# Changes to an antibody Fv against a bacterial sugar-phosphate enzyme homolog

The target is a bacterial protein similar to mannose-6-phosphate isomerase/mannose-1-phosphate guanylyl transferase, and the sequence shown may be only one domain of it.

Target sequence: MLSATPMNWRLVMKGDAVTENAIGREPKILHRSDWASHDQLWKGDVQGKDIGTEVTVLFYCTDEIGAGPLWHVHPYDEIFIVRNGNALFTIGDKKIEATAGDILLGPANVPHKYHNVGPGSLETTDIHVSESWIQTDLDDPELMAE

Starting Fv, with each chain numbered sequentially from its first residue: VH: QVQLLESGAELARPGASVKLSCKASGYTYDDFFIQWVRQRPGQGLEWIGAIRMKTGKTRYSQKFKGKATLTADTSSSTASMQLSSLASEDSAVYYCARGLEVLQYWGQGTSVTVSS VL: DIQMTQSPSSLSASLGGKVTITCKANQDIKTSLAWYQHKPGKGPRLLIYYASRLLSGISSRFSGSGSGRDYSFSISNLEPEDAATYYCLQLYSGRFTFGGGTKLEIK

Modelled complex:
């Protein structure tokens, strides 16, 4: 019998990558009721520090056209995953239309916002490359324009 | 669903001040703006200004600087507009709306009448 | 400042007919335009956003089109409830400016 499947990563033997500096690295599960602010909504967060990892996960939804996170910046990268609906992202000076299944990169120290452009609701899962949610809210240049 | 409830009609004398309120309800804990718009009798819609509820930061139409003062109470999701030094030309219906990129939700309007 | 020139300022039309209203911006607003219906005693009602996108729950008798500086809004198969004032609003800048409005009467 011939296996056509490539081998998975083999267990690394003694001298392996598992060190005492990986303290508290047990598998964890968070049920939706543990992170959601409402059981019917795709909304809430999990900070990495609370589950022993270096990324924070935000869940966002709105059924309001034009609603979304306002102009802000992080000192780390953010990955936006559009779970459902349609959004217009503004990342730095770029405007990017995105739909369900798209993944976007918001680089560290680049201001950004996004909003629901419809039809219907918008749902995202936003991964902050940080154990903590750190955010600086900014004055929106489009609001300040003359 | 978001609803905006505006305060009741106001009667005022010239030179007085009035304070109008706009309470947002529904899923109102997001970071959002409240916009203020007026309509004078027989006139179209005019933008007055905006406030970011989370921070209290404001922006005004040049025409309404010194006339309108916007404030926010984040704990009650209530935005307020004070109109000062009222004159007859300030008689209008005043609307609040929620949003920045698109304005989907609007209040029912508050009538302000300035009479001697 | 972005100026919106809306025309006509008023019009009268028959039941079952069609009307078209226009707005012209003094600069490119890149389809960032909304259309509202406004009736006395009520807040403005959003119908069309981003020039051509129909808000969910709004009748397909309403439509919008345009780009750059030139935008159009139409109502087909006019009904008595369509008697209202209609406004365009530019969404391109946070310093909102409305068109002057179009009062529609159904005769």
């Amino acid at each position: 019998m011939l296996s056509a499947t490539p081998m998975n990563w083999r267990l690394v033997m003694k001298g392996d990558a598992v060190t005492e500096n990986a303290i508290g690295r047990e598998p964890k599960i968070l049920h939706r009721s543990d992170w959601a602010s409402h059981d019917q909504l795709w909304k809430g967060d999990v900070q990495g520090k609370d589950i022993g990892t270096e990324v924070t996960v935000l869940f966002y939804c709105t059924d309001e056209i034009g609603a979304g996170p306002l102009w802000h910046v992080h000192p780390y990268d953010e990955i936006f995953i559009v779970r459902n609906g349609n959004a217009l992202f503004t990342i730095g000076d770029k405007k990017i239309e995105a739909t369900a299944g798209d993944i976007l990169l918001g680089p560290a120290n680049v201001p950004h916002k996004y909003h629901n452009v419809g039809p219907g609701s918008l749902e995202t899962t936003d991964i902050h490359v940080s154990e903590s949610w750190i955010q600086t809210d900014l004055d929106d240049p489009e609001l300040m324009a003359e | 669903q978001v609803q905006l409830l505006e305060s009741g009609a106001e009667l005022a004398r010239p030179g007085a001040s009035v304070k109008l309120s706009c309470k947002a309800s529904g899923y109102t804990y997001d970071d959002f703006f409240i916009q203020w718009v007026r309509q004078r009798p027989g006139q179209g819609l005019e933008w007055i200004g905006a406030i970011r509820m989370k921070t209290g930061k404001t922006r005004y139409s040049q025409k309404f600087k010194g006339k309108a003062t916007l404030t926010a109470d984040t704990s009650s999701s209530t935005a307020s507009m004070q109109l000062s030094s009222l004159a007859s030309e300030d008689s209008a219906v005043y609307y609040c709306a929620r949003g920045l990129e698109v304005l989907q939700y609007w209040g029912q309007g508050t009538s302000v009448t300035v009479s001697s | 400042d972005i100026q919106m020139t809306q025309s006509p300022s008023s019009l009268s039309a028959s039941l079952g007919g069609k009307v078209t209203i226009t707005c012209k911006a003094n600069q490119d607003i890149k389809t960032s335009l909304a259309w509202y219906q406004h009736k006395p005693g009520k807040g403005p009602r959003l119908l069309i956003y981003y020039a051509s996108r129909l808000l969910s729950g709004i009748s397909s008798r309403f439509s919008g089109s345009g780009s750059g500086r030139d935008y159009s809004f139409s109502i087909s198969n006019l009904e008595p409830e369509d008697a209202a004032t209609y406004y365009c609003l530019q969404l391109y800048s946070g310093r909102f400016t409305f068109g002057g409005g179009t009062k529609l009467e159904i005769k």

Every structure, contact and effect on binding described here is a structure prediction model's reasonable guess; none has been measured.

## 1. VL L55->I

The first candidate changes L55 in CDR-L2 of VL to isoleucine. L55 is a small greasy contact at the edge of the interface, resting against I65 in a target loop.

In silico, VL L55->I should not alter affinity for the target, so the starting design remains the current lead. In the model, I55 makes only marginal contact with I65. Elsewhere, VH Y29 gains a contact with target Y60 and VH K57 one with D139, while the salt bridge from VH D30 to K43 disappears. Leucine and isoleucine are similar in size and greasiness, which probably explains the small effect.

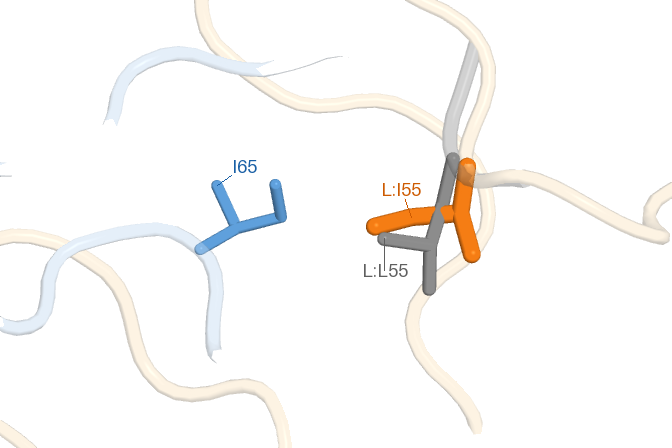
Close-up of VL L55->I with target residue I65; the old side chain is gray, the new one orange and the target blue. These views use one predicted model apiece and draw its polar contacts as dashes; the text follows the consensus of the predictions, so the two can differ.

## 2. VH Y29->E

The next change is in CDR-H1, where Y29 becomes glutamate. In the current lead, this tyrosine has no lasting contact with the target, although strand residue Y60 is close by.

VH Y29->E / the target: favorable, by prediction. This candidate becomes the current lead. E29 now hydrogen-bonds to Y60 and lies against it. Next door, T28 gains contacts with target K43, including hydrogen bonds from both its backbone and its side chain, although D30 gives up its salt bridge to that lysine. A likely reason is that a charged, polar side chain finds a partner in the hydroxyl-bearing Y60, where the original tyrosine found none.

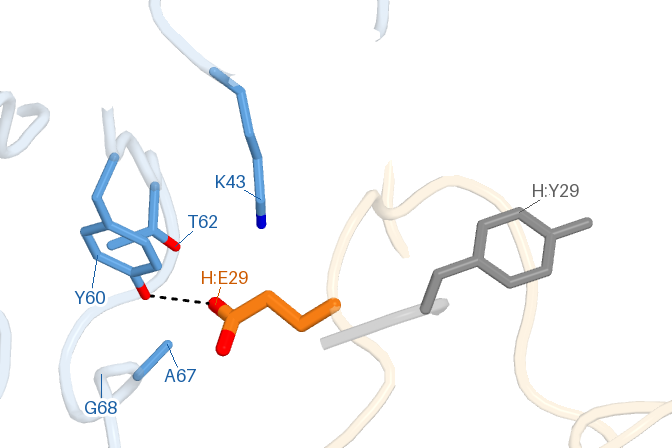
Close-up of VH Y29->E with target residues K43, Y60, T62, A67 and G68.

## 3. VL Y49->L

Y49 is a framework residue of VL, just ahead of CDR-L2. It lies against I65 and V117, both in target loops, and its side chain hydrogen-bonds to the backbone of V117. This candidate replaces it with leucine.

VL Y49->L on the target: probable impairment, and a large one. The current lead stands. The model does not place L49 with any confidence, so its new contacts can't be read. Leucine is greasy but has neither an aromatic ring nor a hydroxyl, so it cannot replace the tyrosine's hydrogen bond. That loss probably contributes.

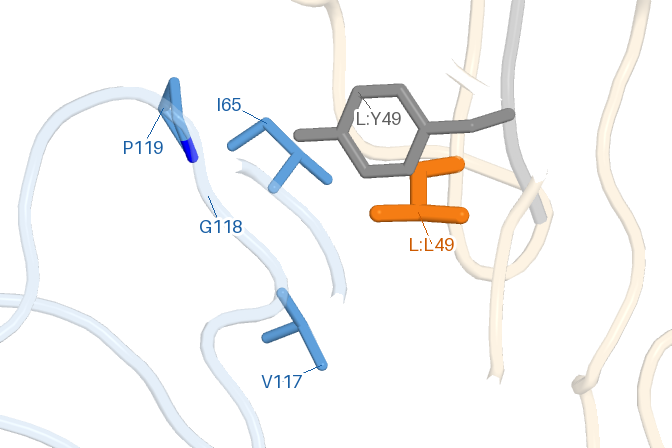
Close-up of VL Y49->L with target residues I65, V117, G118 and P119.

## 4. VH L100->V

L100 sits in CDR-H3, where it covers L143 in the target's acidic C-terminal loop. The change to valine trims the side chain but keeps it greasy.

Against the target, the VH L100->V variant is predicted to perform on par with the current lead, which is kept. V100 still rests against L143. Nearby, VH K54 picks up a contact with D137 and VH T28 loses one with K43. The likely reading is that a somewhat smaller hydrophobic side chain is enough to cover L143.

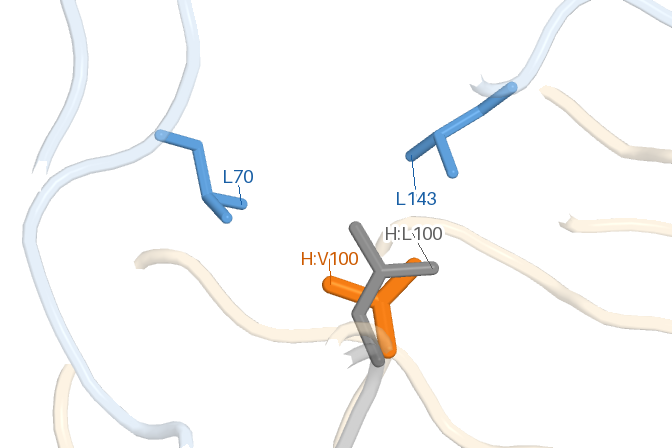
Close-up of VH L100->V with target residues L70 and L143.

## 5. VL R53->S

In the current lead, R53 of CDR-L2 forms a salt bridge with target E97, and its side chain hydrogen-bonds to the backbone of V117. Serine is much shorter and carries no charge.

With VL R53->S introduced, the predicted affinity of the binder for the target holds steady, and the current lead does not change. S53 has no lasting contact with the target, so both of the arginine's interactions are gone at no visible cost. Perhaps the salt bridge is exposed to solvent and worth little, but the contacts alone don't settle that.

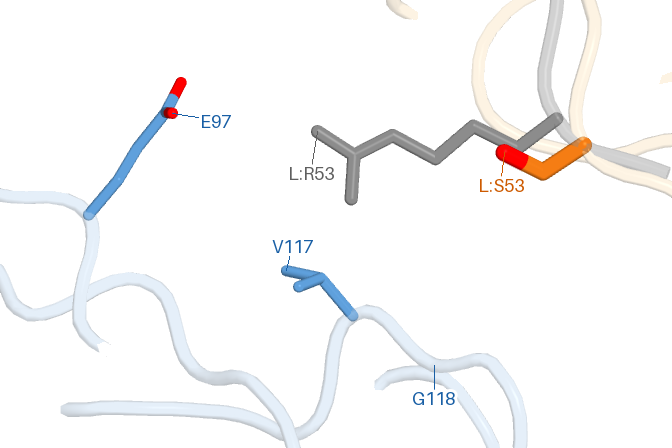
Close-up of VL R53->S with target residues E97, V117 and G118.

## 6. VL Y49->S

This candidate returns to Y49, the VL framework residue that touches I65 and V117 and hydrogen-bonds to the V117 backbone. Serine keeps a hydroxyl but gives up the aromatic ring.

In silico, VL Y49->S should lower affinity for the target, and by a wide margin. The current lead is retained. S49 still hydrogen-bonds to the backbone of V117, but its contact with I65 is gone. VL L55 and VH Q104 move against I65 instead, while VH R52 loses its salt bridge with D137. Since the hydrogen bond survives and the prediction still collapses, the tyrosine's bulk and aromatic surface probably matter here too. Leucine's failure at the same position fits that view.

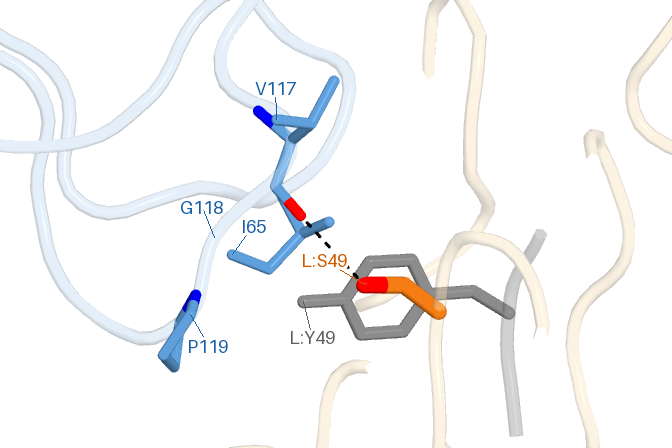
Close-up of VL Y49->S with target residues I65, V117, G118 and P119.

## 7. VH D31->N

D31 in CDR-H1 lies against L70 in a target loop. It also sits near D137, a residue of the same negative charge. Asparagine has nearly the same size and shape but is neutral.

VH D31->N / the target: unfavorable, by prediction, so the current lead holds. N31 makes only slight contact with L70. VH R52 also loses its salt bridge with D137, its hydrogen bond to the L138 backbone and its contact with L70. Removing a charge that seems to clash with D137 might have been expected to help. One possible explanation is that D31's negative charge helps steady the positively charged R52.

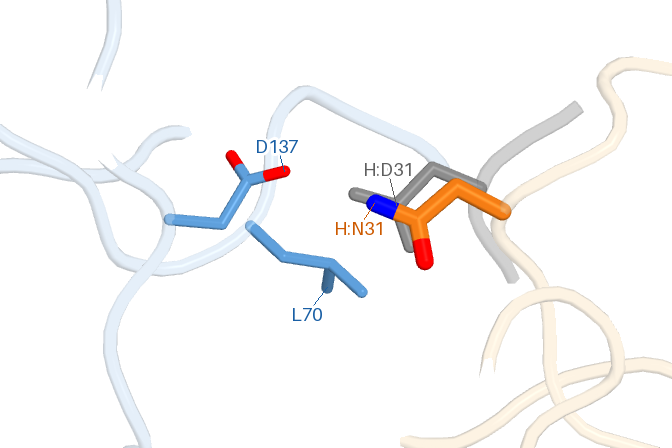
Close-up of VH D31->N with target residues L70 and D137.

## 8. VH V102->F

V102, in CDR-H3, lies against I65 and G66 in a target loop. Phenylalanine offers more greasy surface but needs more room.

VH V102->F on the target: probable impairment, so the current lead carries on. F102 still touches I65 but no longer G66. VH E101, its neighbor, loses its salt bridge with K113, while VL R95 gains one with E146. The likely problem is size: the larger ring may not fit beside G66 without disturbing the loop around it.

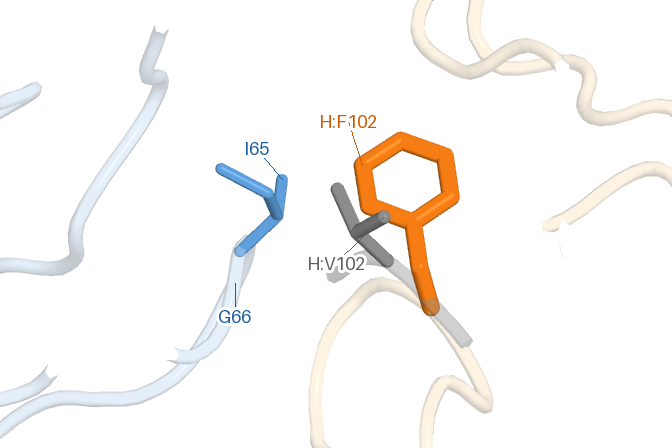
Close-up of VH V102->F with target residues I65 and G66.

## 9. VH F33->W

F33 of CDR-H1 lies against two target leucines, L70 and L143, which sit in separate loops. Tryptophan is also aromatic, but larger.

Against the target, the VH F33->W variant is predicted to perform better than the running best, and it becomes the current lead. W33 keeps both leucine contacts. VH K54 also gains a contact with D137, and VL L55 one with I65. The probable benefit is a broader aromatic surface over the same greasy patch.

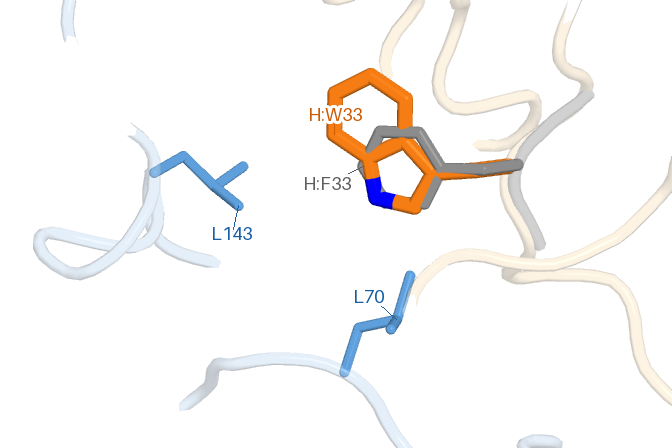
Close-up of VH F33->W with target residues L70 and L143.

## 10. VL G94->S

G94 is in CDR-L3, close to the target's C-terminal loop, where it makes only slight contact with L143. Serine adds a small polar side chain.

With VL G94->S introduced, the predicted affinity of the binder for the target falls, and the current lead stays in place. Yet S94 touches L143 more firmly than the glycine did, and VH R59 gains a salt bridge with E146. The one listed loss, the salt bridge from VL R53 to E97, already looked dispensable. The contacts therefore don't explain this result. Glycine's unusual backbone freedom may matter, but that is a guess.

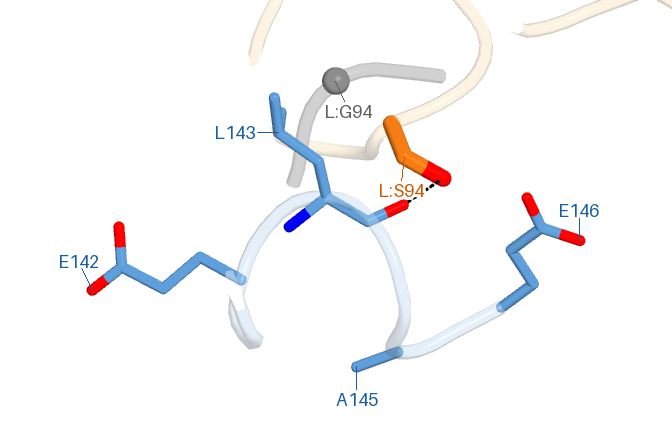
Close-up of VL G94->S with target residues E142, L143, A145 and E146.

## 11. VL S56->G

S56 sits at the end of CDR-L2 and has no lasting contact with the target. Glycine removes its side chain altogether.

In silico, VL S56->G should not alter affinity for the target, and the current lead is unchanged. G56 makes no lasting contact either, and no other contact shifts. A side chain that touches nothing probably has little to lose.

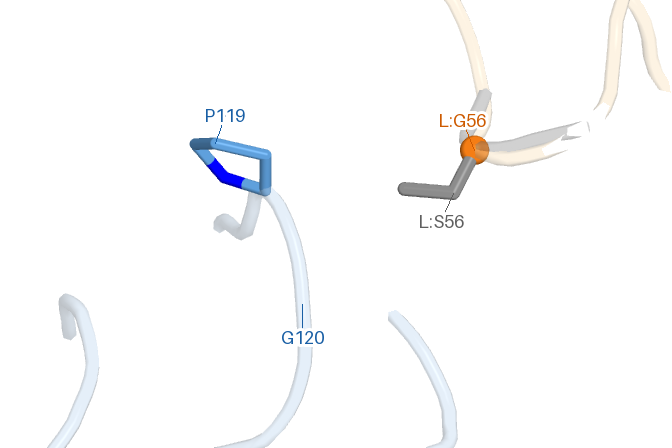
Close-up of VL S56->G with target residues P119 and G120.

## 12. VL S93->T

S93 in CDR-L3 lies against target M144, and the two residues share a backbone-to-backbone hydrogen bond. Threonine adds one methyl group.

VL S93->T / the target: no effect expected, and the current lead remains. T93 loses the hydrogen bond and the M144 contact, leaving only light contact with E142 and L143. VL L55 also comes away from I65. The change is small and the side chain stays polar, but the contacts don't show why these losses cost nothing.

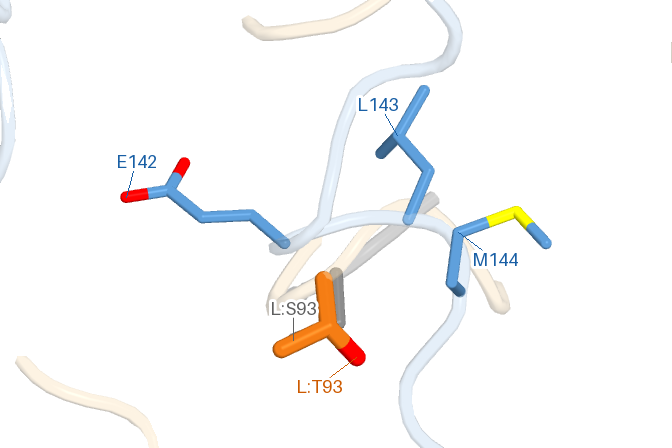
Close-up of VL S93->T with target residues E142, L143 and M144.

## 13. VH D31->L

Position 31 in CDR-H1 comes up again. In the current lead, D31 touches L70 and sits near the like-charged D137. Leucine swaps the charge for a greasy side chain.

VH D31->L on the target: probable impairment, and a severe one. The current lead is kept. L31 moves against P69, and W33 loses its contacts with both L70 and L143. As with asparagine, the negative charge is gone. Here the greasy replacement also seems to compete with W33 for the same part of the target.

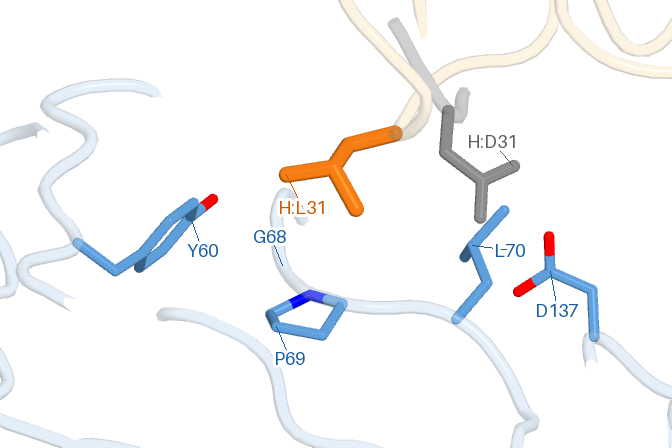
Close-up of VH D31->L with target residues Y60, G68, P69, L70 and D137.

## 14. VH E29->D

E29, in CDR-H1, hydrogen-bonds to Y60 and lies against it. Aspartate keeps the charge on a side chain one carbon shorter.

Against the target, the VH E29->D variant is predicted to perform on par with the current lead, which is not replaced. D29 keeps the hydrogen bond to Y60 but not the closer packing, and VH T28 loses a contact with H38. The acidic group probably matters more here than its exact reach.

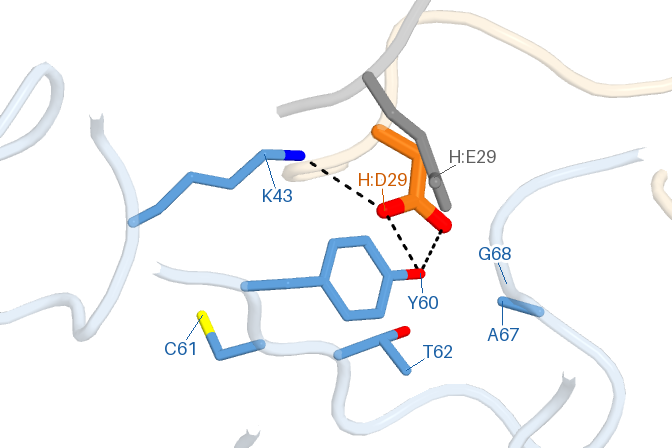
Close-up of VH E29->D with target residues K43, Y60, C61, T62, A67 and G68.

## 15. VH D31->M

This candidate puts methionine, long, flexible and uncharged, in place of D31, the CDR-H1 residue beside L70 and D137.

With VH D31->M introduced, the predicted affinity of the binder for the target falls sharply, so the current lead stays. M31 touches both P69 and L70, so greasy contact is not what is missing. Further away, VH E101 loses its salt bridge with K113 and VH K57 its contact with D139. All three replacements at position 31 remove the negative charge, and all three are predicted to do worse, which suggests that the charge is useful.

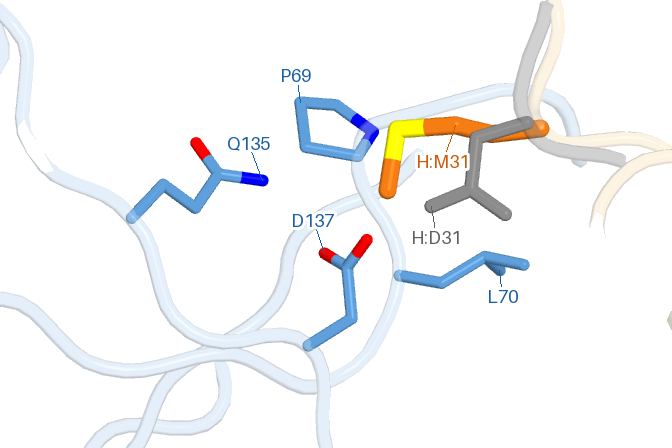
Close-up of VH D31->M with target residues P69, L70, Q135 and D137.

## 16. VH E101->Y

E101 in CDR-H3 forms a salt bridge with K113 and lies against H115, both on a target strand. In the starting design it also sits near the acidic D140 and E142. Tyrosine is neutral and aromatic.

In silico, VH E101->Y should raise affinity for the target, and this candidate becomes the current lead. Y101 hydrogen-bonds to K113 and still covers H115, while VH R59 gains a hydrogen bond to the A145 backbone. On the VL side, Y49 loses its contact with V117, R53 its salt bridge with E97, and L55 its contact with I65. A likely reason is that tyrosine keeps a polar link to K113 without bringing a negative charge near the target's acidic loop.

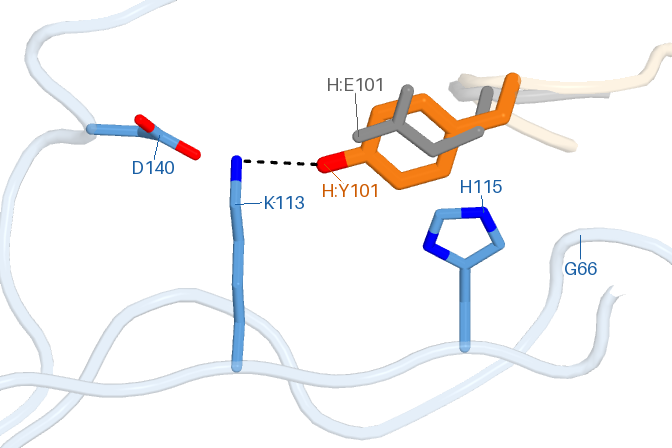
Close-up of VH E101->Y with target residues G66, K113, H115 and D140.

## The final design

The last lead is the best overall. It carries VH Y29->E + F33->W + E101->Y, and is predicted to bind far better than the starting design.

Final Fv: VH: QVQLLESGAELARPGASVKLSCKASGYTEDDFWIQWVRQRPGQGLEWIGAIRMKTGKTRYSQKFKGKATLTADTSSSTASMQLSSLASEDSAVYYCARGLYVLQYWGQGTSVTVSS VL: DIQMTQSPSSLSASLGGKVTITCKANQDIKTSLAWYQHKPGKGPRLLIYYASRLLSGISSRFSGSGSGRDYSFSISNLEPEDAATYYCLQLYSGRFTFGGGTKLEIK

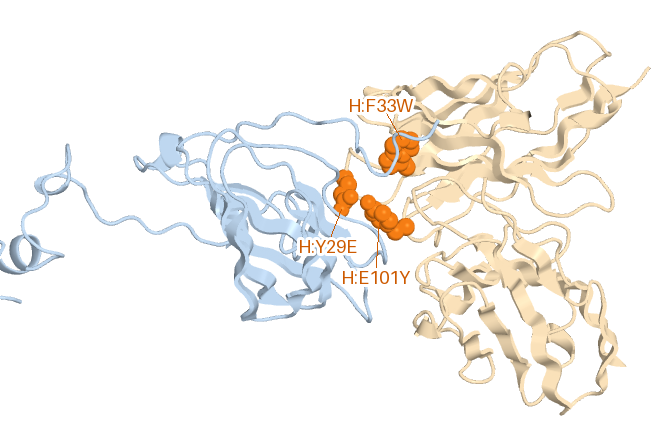
The whole final complex, with the target pale blue, the binder pale orange and the side chains that differ from the start shown as orange spheres.

## What this target wants from a binder

The predictions favor a VH-led interface. At position 33, a large aromatic side chain suits the greasy patch formed by L70 and L143, and tryptophan is preferred to phenylalanine. At position 29, an acidic side chain suits Y60, with glutamate and aspartate about equal. At position 31, aspartate is best kept: neutral asparagine is predicted to be worse, and greasy leucine and methionine much worse.

In CDR-H3, tyrosine at 101 is favored over glutamate beside K113 and H115. Position 100 needs only a modest greasy side chain against L143, while 102 favors compact valine over phenylalanine near I65 and G66.

The target's D137, D139 and E146 make this region strongly acidic. In the final model, VH R52 and K54 pair with D137, and K57 with D139. None of these basic residues was varied, so their importance is inferred from contacts alone, but keeping them is sensible.

On VL, Y49 is the residue to protect, since neither a greasy leucine nor a small polar serine replaces it. G94 is also best left alone, though the reason is unclear. Positions 53, 55, 56 and 93 tolerated the single changes tried, which makes them better places to adjust other properties than to seek affinity.

The main things to avoid are losing the charge at VH 31, losing the aromatic ring at VL 49, and adding bulk at VH 102. Contact counting also has limits here: VL G94->S gained contacts and was predicted to be worse, while VL R53->S lost them at no predicted cost.